Reading substitutions in a minibinder for a TetR-type protein

The starting design is a 64-residue minibinder with three helices, set against an HTH TetR-type domain-containing protein from Actinomycetes. All structures and binding outcomes here are computed estimates, and none has been measured.

Target sequence, possibly one domain of the protein: MVKKTTGGRLTRHDWVHAGFAAVIDSGIEALAVEPLAARMGTTKGSFYWHFADRAELVTAVLDVWEQLATGAVVDELGQVADPRERLRMLLGVVFRDADEDRFEHAVHSAATHPQVVPALARVTASRVGFLTDLFLELGLPRARAHDRARIAYAAYLGHLQLRRLDPVGEPSPDAVRRYADELLAVLATP

Starting binder: HHAPLTDELFKAELLVQFQGSERAIERVIRFLRRTGYIETEAGQRVLRIAEEKLRRHQERRRRQ

Computed backbone of the complex, before any changes:
């Protein structure tokens, strides 16, 4: 039975939003049609107005995540002319944000899922490319800049895992700054 | 029941709700003002979420 009628009915955006919340709560496997429809107070029929199947919903959620993962910080930091300052700001922002980005963790925990792998690969390539450009601006030759970018990104991935295991709450602003300063000293060495 | 958000306002809401960095939140607030979405009910909802999350970031800094 189709639930949707004209006026205030659920939209494709509503389903994607609920999908984001479900992944955060229960991982990528939570993107299942019947449980999600139940959480939203609607029917499977309503889902099928917007999506052909579960796989299309998973793709839609991951596509939005990919856009968010590659745009916001890069755009803001592109306004900072000094590449050393840009790297320092990136490190300070990204490592502080890891504590609050449960979707990012859920995606990385599902790194073998057939639909997740391609999205992760594209996001990784974009992020490593951005970091490579930063290290080129800092004076490293291309091969070294690329290696340094991969090291920086590996540190980010490791941080996600360490924060998951850390029983302590939010780190202090001083601790975040100190960690970013230590990492900058390591990564910016000639 | 809500009217659908535009794609860009929808992504802004997801950004503040689920990724929530202080810089990202400030960027969303500037976006809402620049575009005029701040004058709409949907934009005010996003602003309210963004401001609460920004306040929590600032409180955490003061405690530490």

On the binder's first helix, F10, L14, L15 and F18 rest against target H13, V16, H17, F20, A21, I24 and L68, while D7 and K11 add hydrogen bonds. On its second helix, R23 and R27 pair with the acidic target residues D75 and E76. On its third, R60 reaches target E100. Each step alters the binder and is compared with the best design so far, initially this one.

1. Binder K11 hydrogen-bonds to target Q67, and binder F18 lies against target H17, F20, A21 and I24. Does K11S+F18S weaken the predicted interaction? Yes, it weakens it, and no reliable pose emerges. Serine is probably too short to replace either contact, but the two effects cannot be separated. The starting design stays.

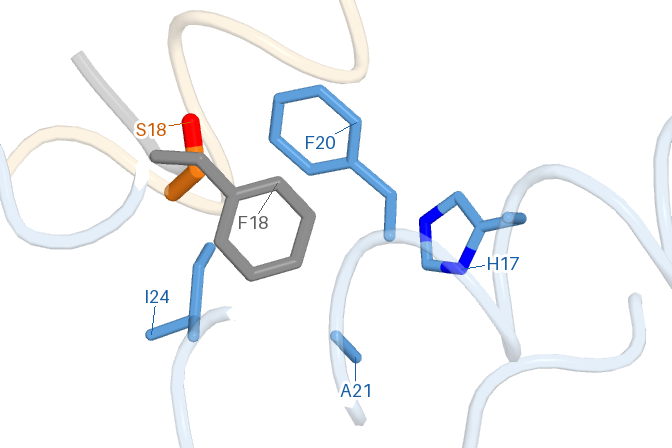
F18S beside target H17, F20, A21 and I24, with the old side chain gray, the new one orange and target residues blue. The close-ups each come from a single predicted structure, whose polar contacts are dashed; some don't hold up in repeat predictions, and the text doesn't count them.

2. Binder L15 touches target L68, and binder S21, in a loop, touches target D97. Tell me if L15D+S21K compromises binding. Yes, predicted binding is severely compromised, and the binder's placement becomes uncertain. A carboxylate against leucine could be costly, though the lysine may also contribute. Neither is kept.

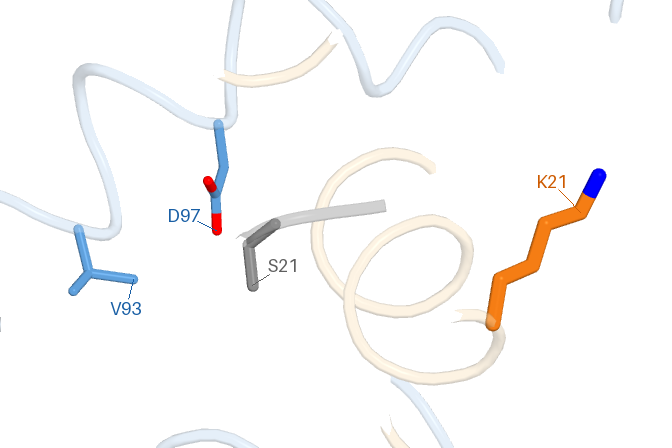
S21K near target V93 and D97, with the variant laid onto the earlier design's pose.

3. Binder D7, in the first helix, hydrogen-bonds to target H13. Is it true that D7K would leave binding unaffected? No, binding is predicted to drop sharply, with no dependable pose. Aspartate can accept a hydrogen bond from histidine, whereas positively charged lysine cannot, which may explain the loss. D7 stays.

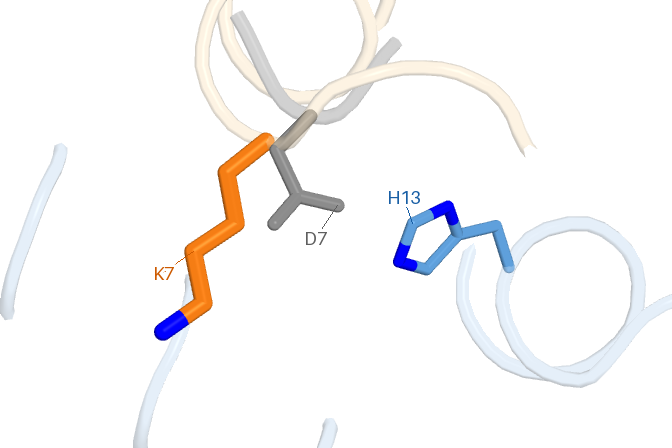
D7K beside target H13.

4. Binder Q19, in the loop after the first helix, only grazes target L68, E100 and D101. With Q19F, does the binder become less sticky toward the target? No, it is predicted to become stickier. The ring settles against target F20, W65, L68 and F103, although binder L15 loses contact with L68. Phenylalanine seems to fill a largely aromatic pocket that glutamine left unused. Q19F is carried forward.

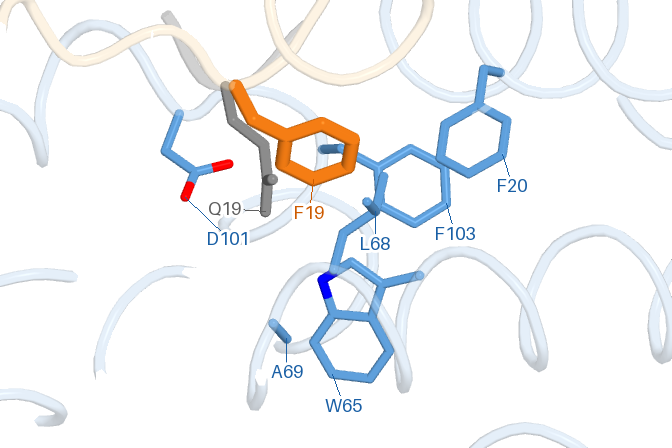
Q19F among target F20, W65, L68 and F103.

5. Binder Q17, in the first helix, has only a faint contact with target H17. What does Q17D do to affinity? It raises the predicted affinity. D17 hydrogen-bonds to that histidine, and binder L15 returns to target L68. A short, negatively charged acceptor plausibly suits the histidine ring. Q17D joins the best design so far.

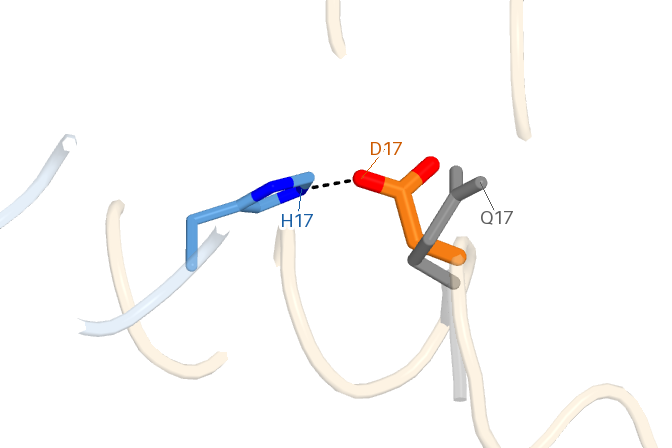
Q17D beside target H17.

6. Binder T6, in the opening loop, brushes target H13, while binder R60 forms a salt bridge with target E100. How would you describe the impact of T6D+R60E on predicted binding? Negligible, most likely. D6 still only brushes the histidine, and E60 finds no lasting partner. The salt bridge appears dispensable here, unless the two changes offset each other. The pair is not adopted.

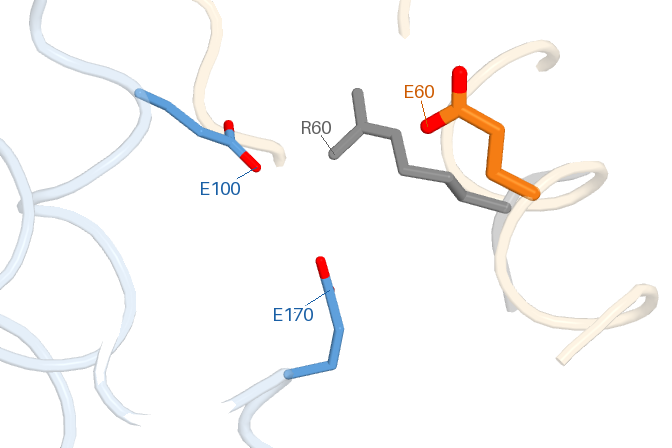
R60E near target E100 and E170.

7. Binder E13, in the first helix, rests on target H17, and binder A24, in the second, has no consistent contact. Does E13L+A24I weaken the interaction? No, the modelled interaction tightens. L13 keeps the histidine contact, and binder I24 reaches target D97. Binder R23 trades its packing on target E76 for a salt bridge with D97, and binder L5 gains a backbone hydrogen bond to target H13. Added nonpolar surface may help, but neither substitution can be credited alone. Both are kept.

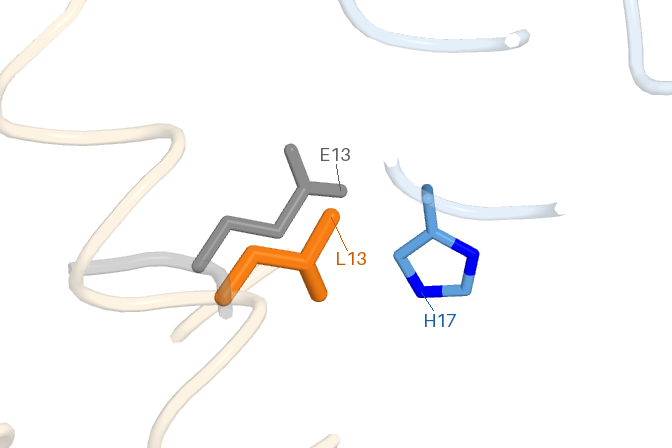
E13L beside target H17.

8. Binder L5, in the opening loop, has that backbone hydrogen bond to target H13. Binder R27 lies on target A72 and E76, hydrogen-bonding to the backbone of the first and forming a salt bridge with the second. Tell me if L5M+R27L compromises binding. It doesn't; it strengthens predicted binding. M5 scarcely meets H13, while L27 rests on E76. Binder K11 shifts from hydrogen bonding to packing on target Q67, binder S21 moves from target D97 to R96, and binder E8 comes near the like charge of target D75. These contacts do not clearly explain the gain or say which substitution drives it. Both are carried forward.

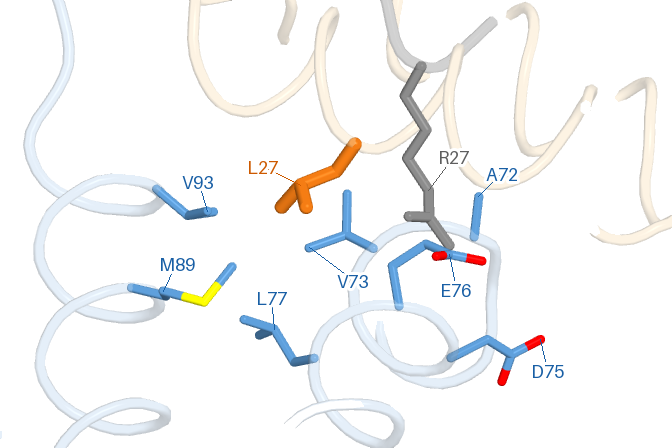
R27L near target A72, V73, E76 and L77.

9. Binder K11 now lies along target Q67 and L68, and binder F31, in the second helix, covers target A72 and E76. Is it true that K11S+F31R would leave binding unaffected? No, predicted binding would drop. S11 only skims L68, R31 only skims E76, and binder I24 leaves target V73 and R96. Lost packing is a likely cause, and arginine makes no salt bridge to compensate. Both substitutions are discarded.

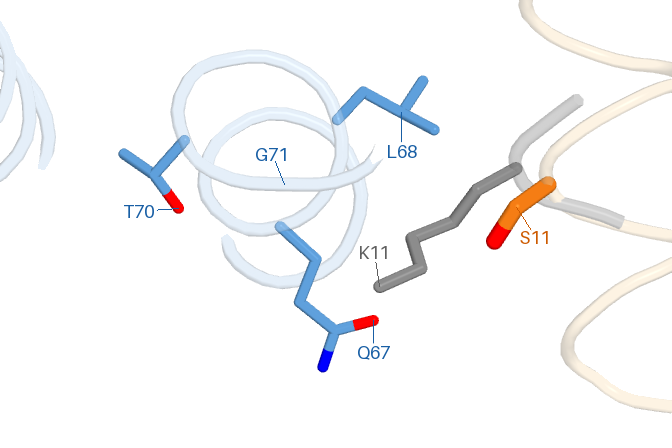
K11S near target Q67 and L68.

10. Binder F18 spans target H17, F20, A21 and I24. With F18K, does the binder become less sticky? Yes, far less sticky in the prediction. Of those partners, lysine retains only target I24. Binder K11 regains its hydrogen bond and binder R23 reaches target M89, but these do not make up the loss. A flexible, charged chain probably covers this mostly nonpolar patch poorly. F18 stays.

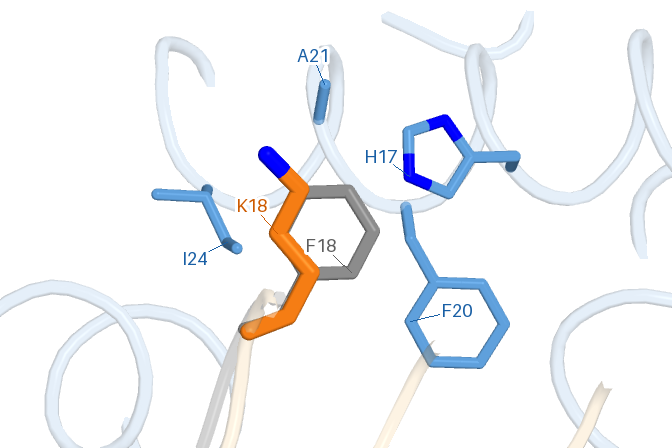
F18K against target H17, F20, A21 and I24.

11. Binder F10 sits on target H13, V16 and H17, and binder F19 nestles among target F20, W65, L68 and F103. What does F10K+F19W do to affinity? It greatly reduces the predicted affinity. The pose shifts, K10 touches only H13, and W19 exchanges F103 for a hydrogen bond and packing with target D101. Binder D7 and L13 also lose their histidine contacts. Lysine may unsettle the first helix, or tryptophan may be too bulky for the pocket. Neither is retained.

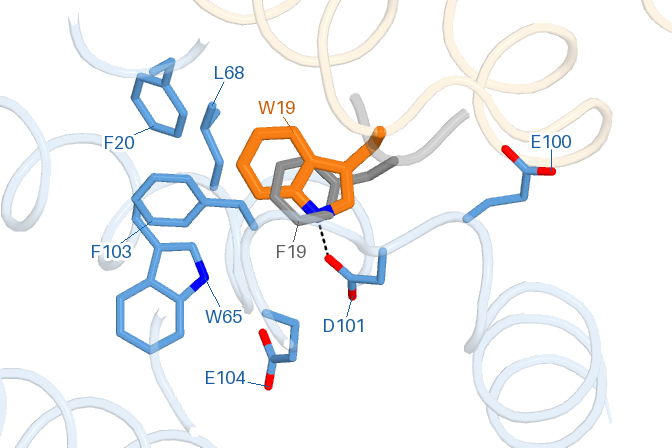
F19W among target F20, W65, L68, D101 and F103.

12. Binder D17 hydrogen-bonds to target H17, and binder R60 now forms its salt bridge with target D97. How would you describe the impact of D17S+R60I on predicted binding? Negative, most likely. S17 hardly reaches the histidine, I60 just grazes target E170, and binder F19 slips off target W65. Losing the polar pairings could explain the decline, though their shares are unknown. The best design so far is unchanged.

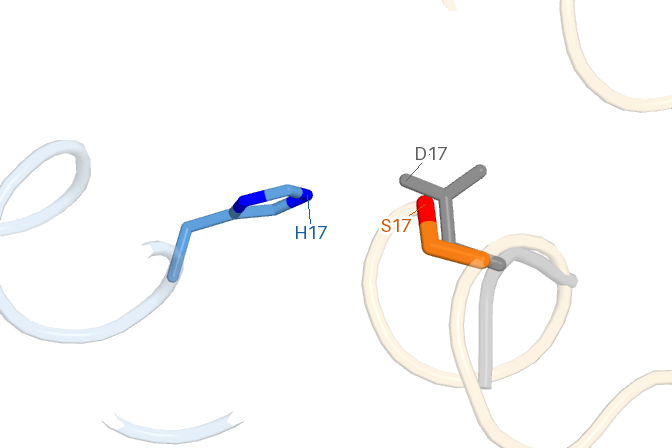
D17S beside target H17.

13. Binder D17 pairs with target H17, while binder F19 occupies the aromatic pocket. Does D17Q+F19Q, which restores both starting residues, weaken the interaction? Yes, the predicted interaction weakens. The pose moves, and Q19 turns to target D101, touching it and forming a hydrogen bond. Q17 still hydrogen-bonds to the histidine, so any advantage of aspartate may involve its charge or length as well as that bond. The result agrees with steps 4 and 5, and D17 and F19 stay.

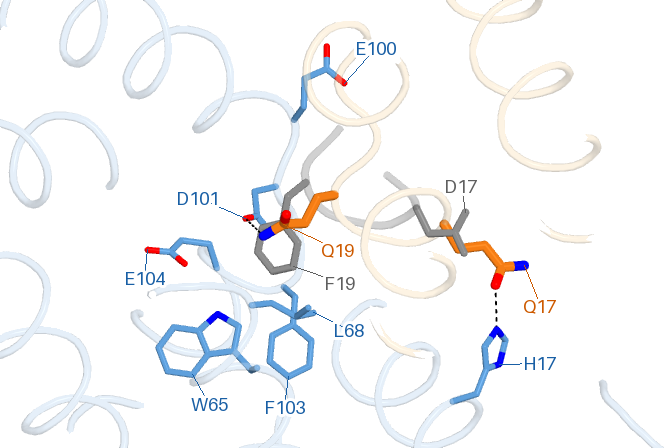
F19Q and D17Q, with target H17, W65, L68, D101 and F103.

14. Binder H1, at the start of the chain, shares a backbone-to-backbone hydrogen bond with target G7. Tell me if H1G compromises binding. No, predicted binding is essentially intact. G1 makes no persistent contact, and binder Q64 leaves target P173. Contacts at these presumably mobile chain ends seem to contribute little. H1G is not adopted.

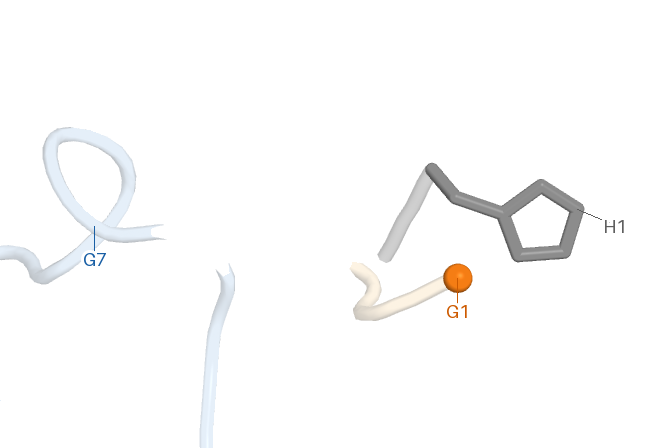
H1G near target G7.

15. Binder F18 covers target H17, F20, A21 and I24, while the binder's own I24 meets target V73, V93 and R96. Is it true that F18L+I24P would leave binding unaffected? No, predicted binding would drop steeply. L18 reaches only H17 and F20, P24 has no stable contact, and binder F19 loses target W65. Leucine covers less than phenylalanine, and proline may distort the second helix, so either could be responsible. Both are set aside.

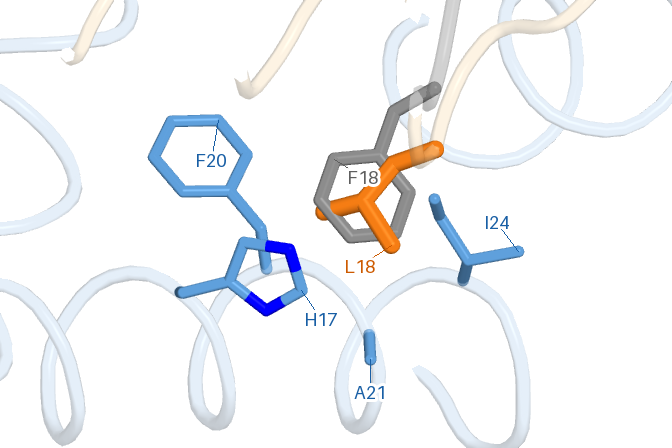
F18L against target H17, F20, A21 and I24.

16. Binder A3, in the opening loop, has no regular contact with the target. With A3P, does the binder become less sticky? No, it is predicted to be about equally sticky. P3 also stays clear of the target, and a loop outside the interface can probably accommodate its rigid ring. The best design so far keeps A3.

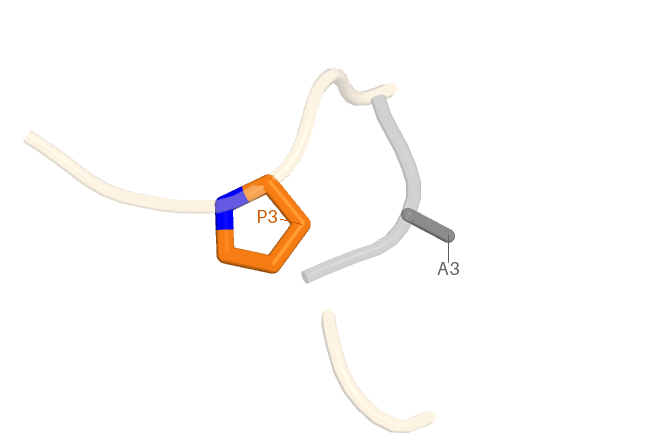
A3P, with the old binder laid onto the new pose and no target residue near enough to draw.

17. Binder L14, in the first helix, fits against target H17, F20 and L68. What does L14R do to affinity? It reduces the predicted affinity sharply, leaving no trustworthy pose. A long, charged side chain is probably hard to bury in this largely hydrophobic spot. L14 stays.

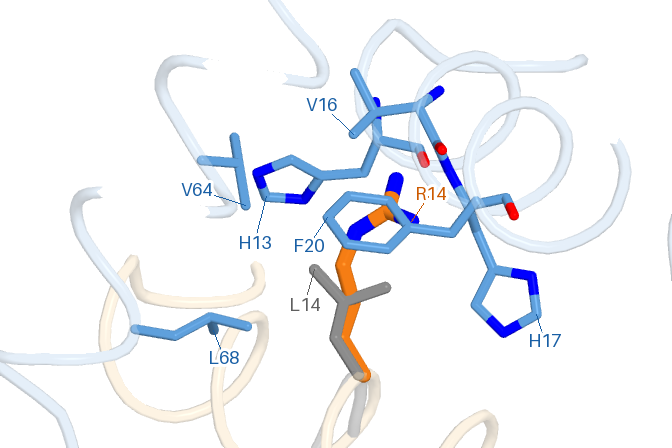
L14R near target H17, F20 and L68, with the variant laid onto the earlier design's pose.

18. Binder F19 contacts target F20, W65, L68 and F103, and binder F31 contacts target A72 and E76. How would you describe the impact of F19V+F31T on predicted binding? Negative, most likely. The binder changes position, V19 meets target D101 instead of the pocket, and T31 has no lasting contact. Both smaller side chains seem to lack the reach of the rings, though their effects are not separated. Neither is kept.

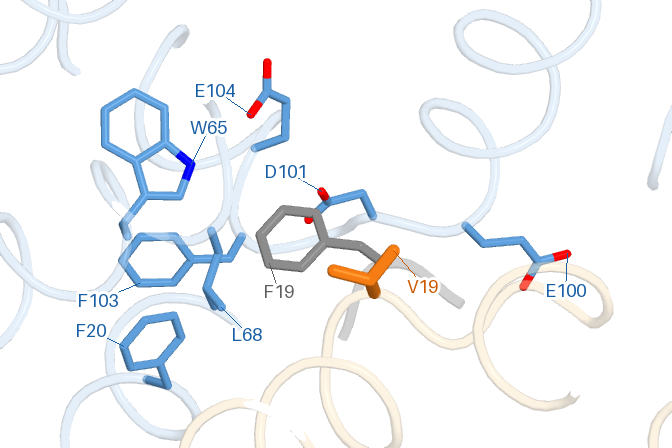
F19V near target F20, W65, L68, D101 and F103.

The best design overall comes from step 8 and carries L5M+E13L+Q17D+Q19F+A24I+R27L. It is predicted to bind far better than the starting design, and its interface is modelled with confidence.

Final binder: HHAPMTDELFKALLLVDFFGSERIIELVIRFLRRTGYIETEAGQRVLRIAEEKLRRHQERRRRQ

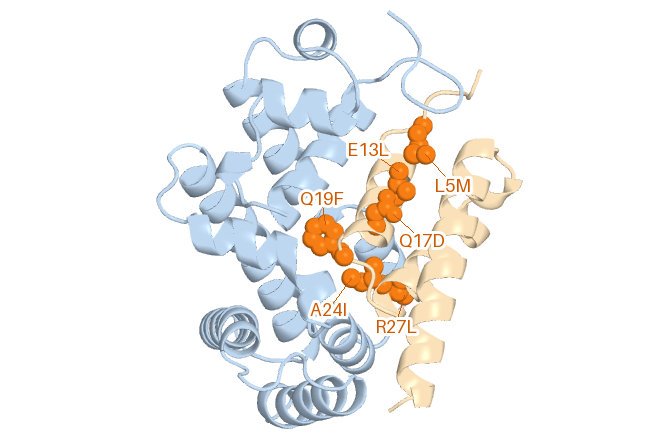
The whole final complex, with the target pale blue, the binder pale orange and the side chains that differ from the start as orange spheres.

For this target, the predictions favor a hydrophobic center on the binder's first helix and the loop after it. That means leucine at 14 against target H17, F20 and L68, phenylalanine at 18 reaching target A21 and I24, and phenylalanine at 19 among target F20, W65, L68 and F103. They also favor aspartates at binder positions 7 and 17, facing target H13 and H17 respectively.

Evidence from paired substitutions is less specific, but it supports nonpolar side chains at binder F10, L13 and L15, and the long chain of K11. It likewise supports binder I24, L27 and F31 along the surface formed by target A72, V73, E76 and V93. Binder positions 1 and 3 appear tolerant.

The predictions argue most clearly against positive charge at binder positions 7, 14 and 18. Replacing F19 with a smaller, polar or bulkier residue, shrinking F18, or putting proline at 24 also looks unpromising, though each appears only in variants with a second change.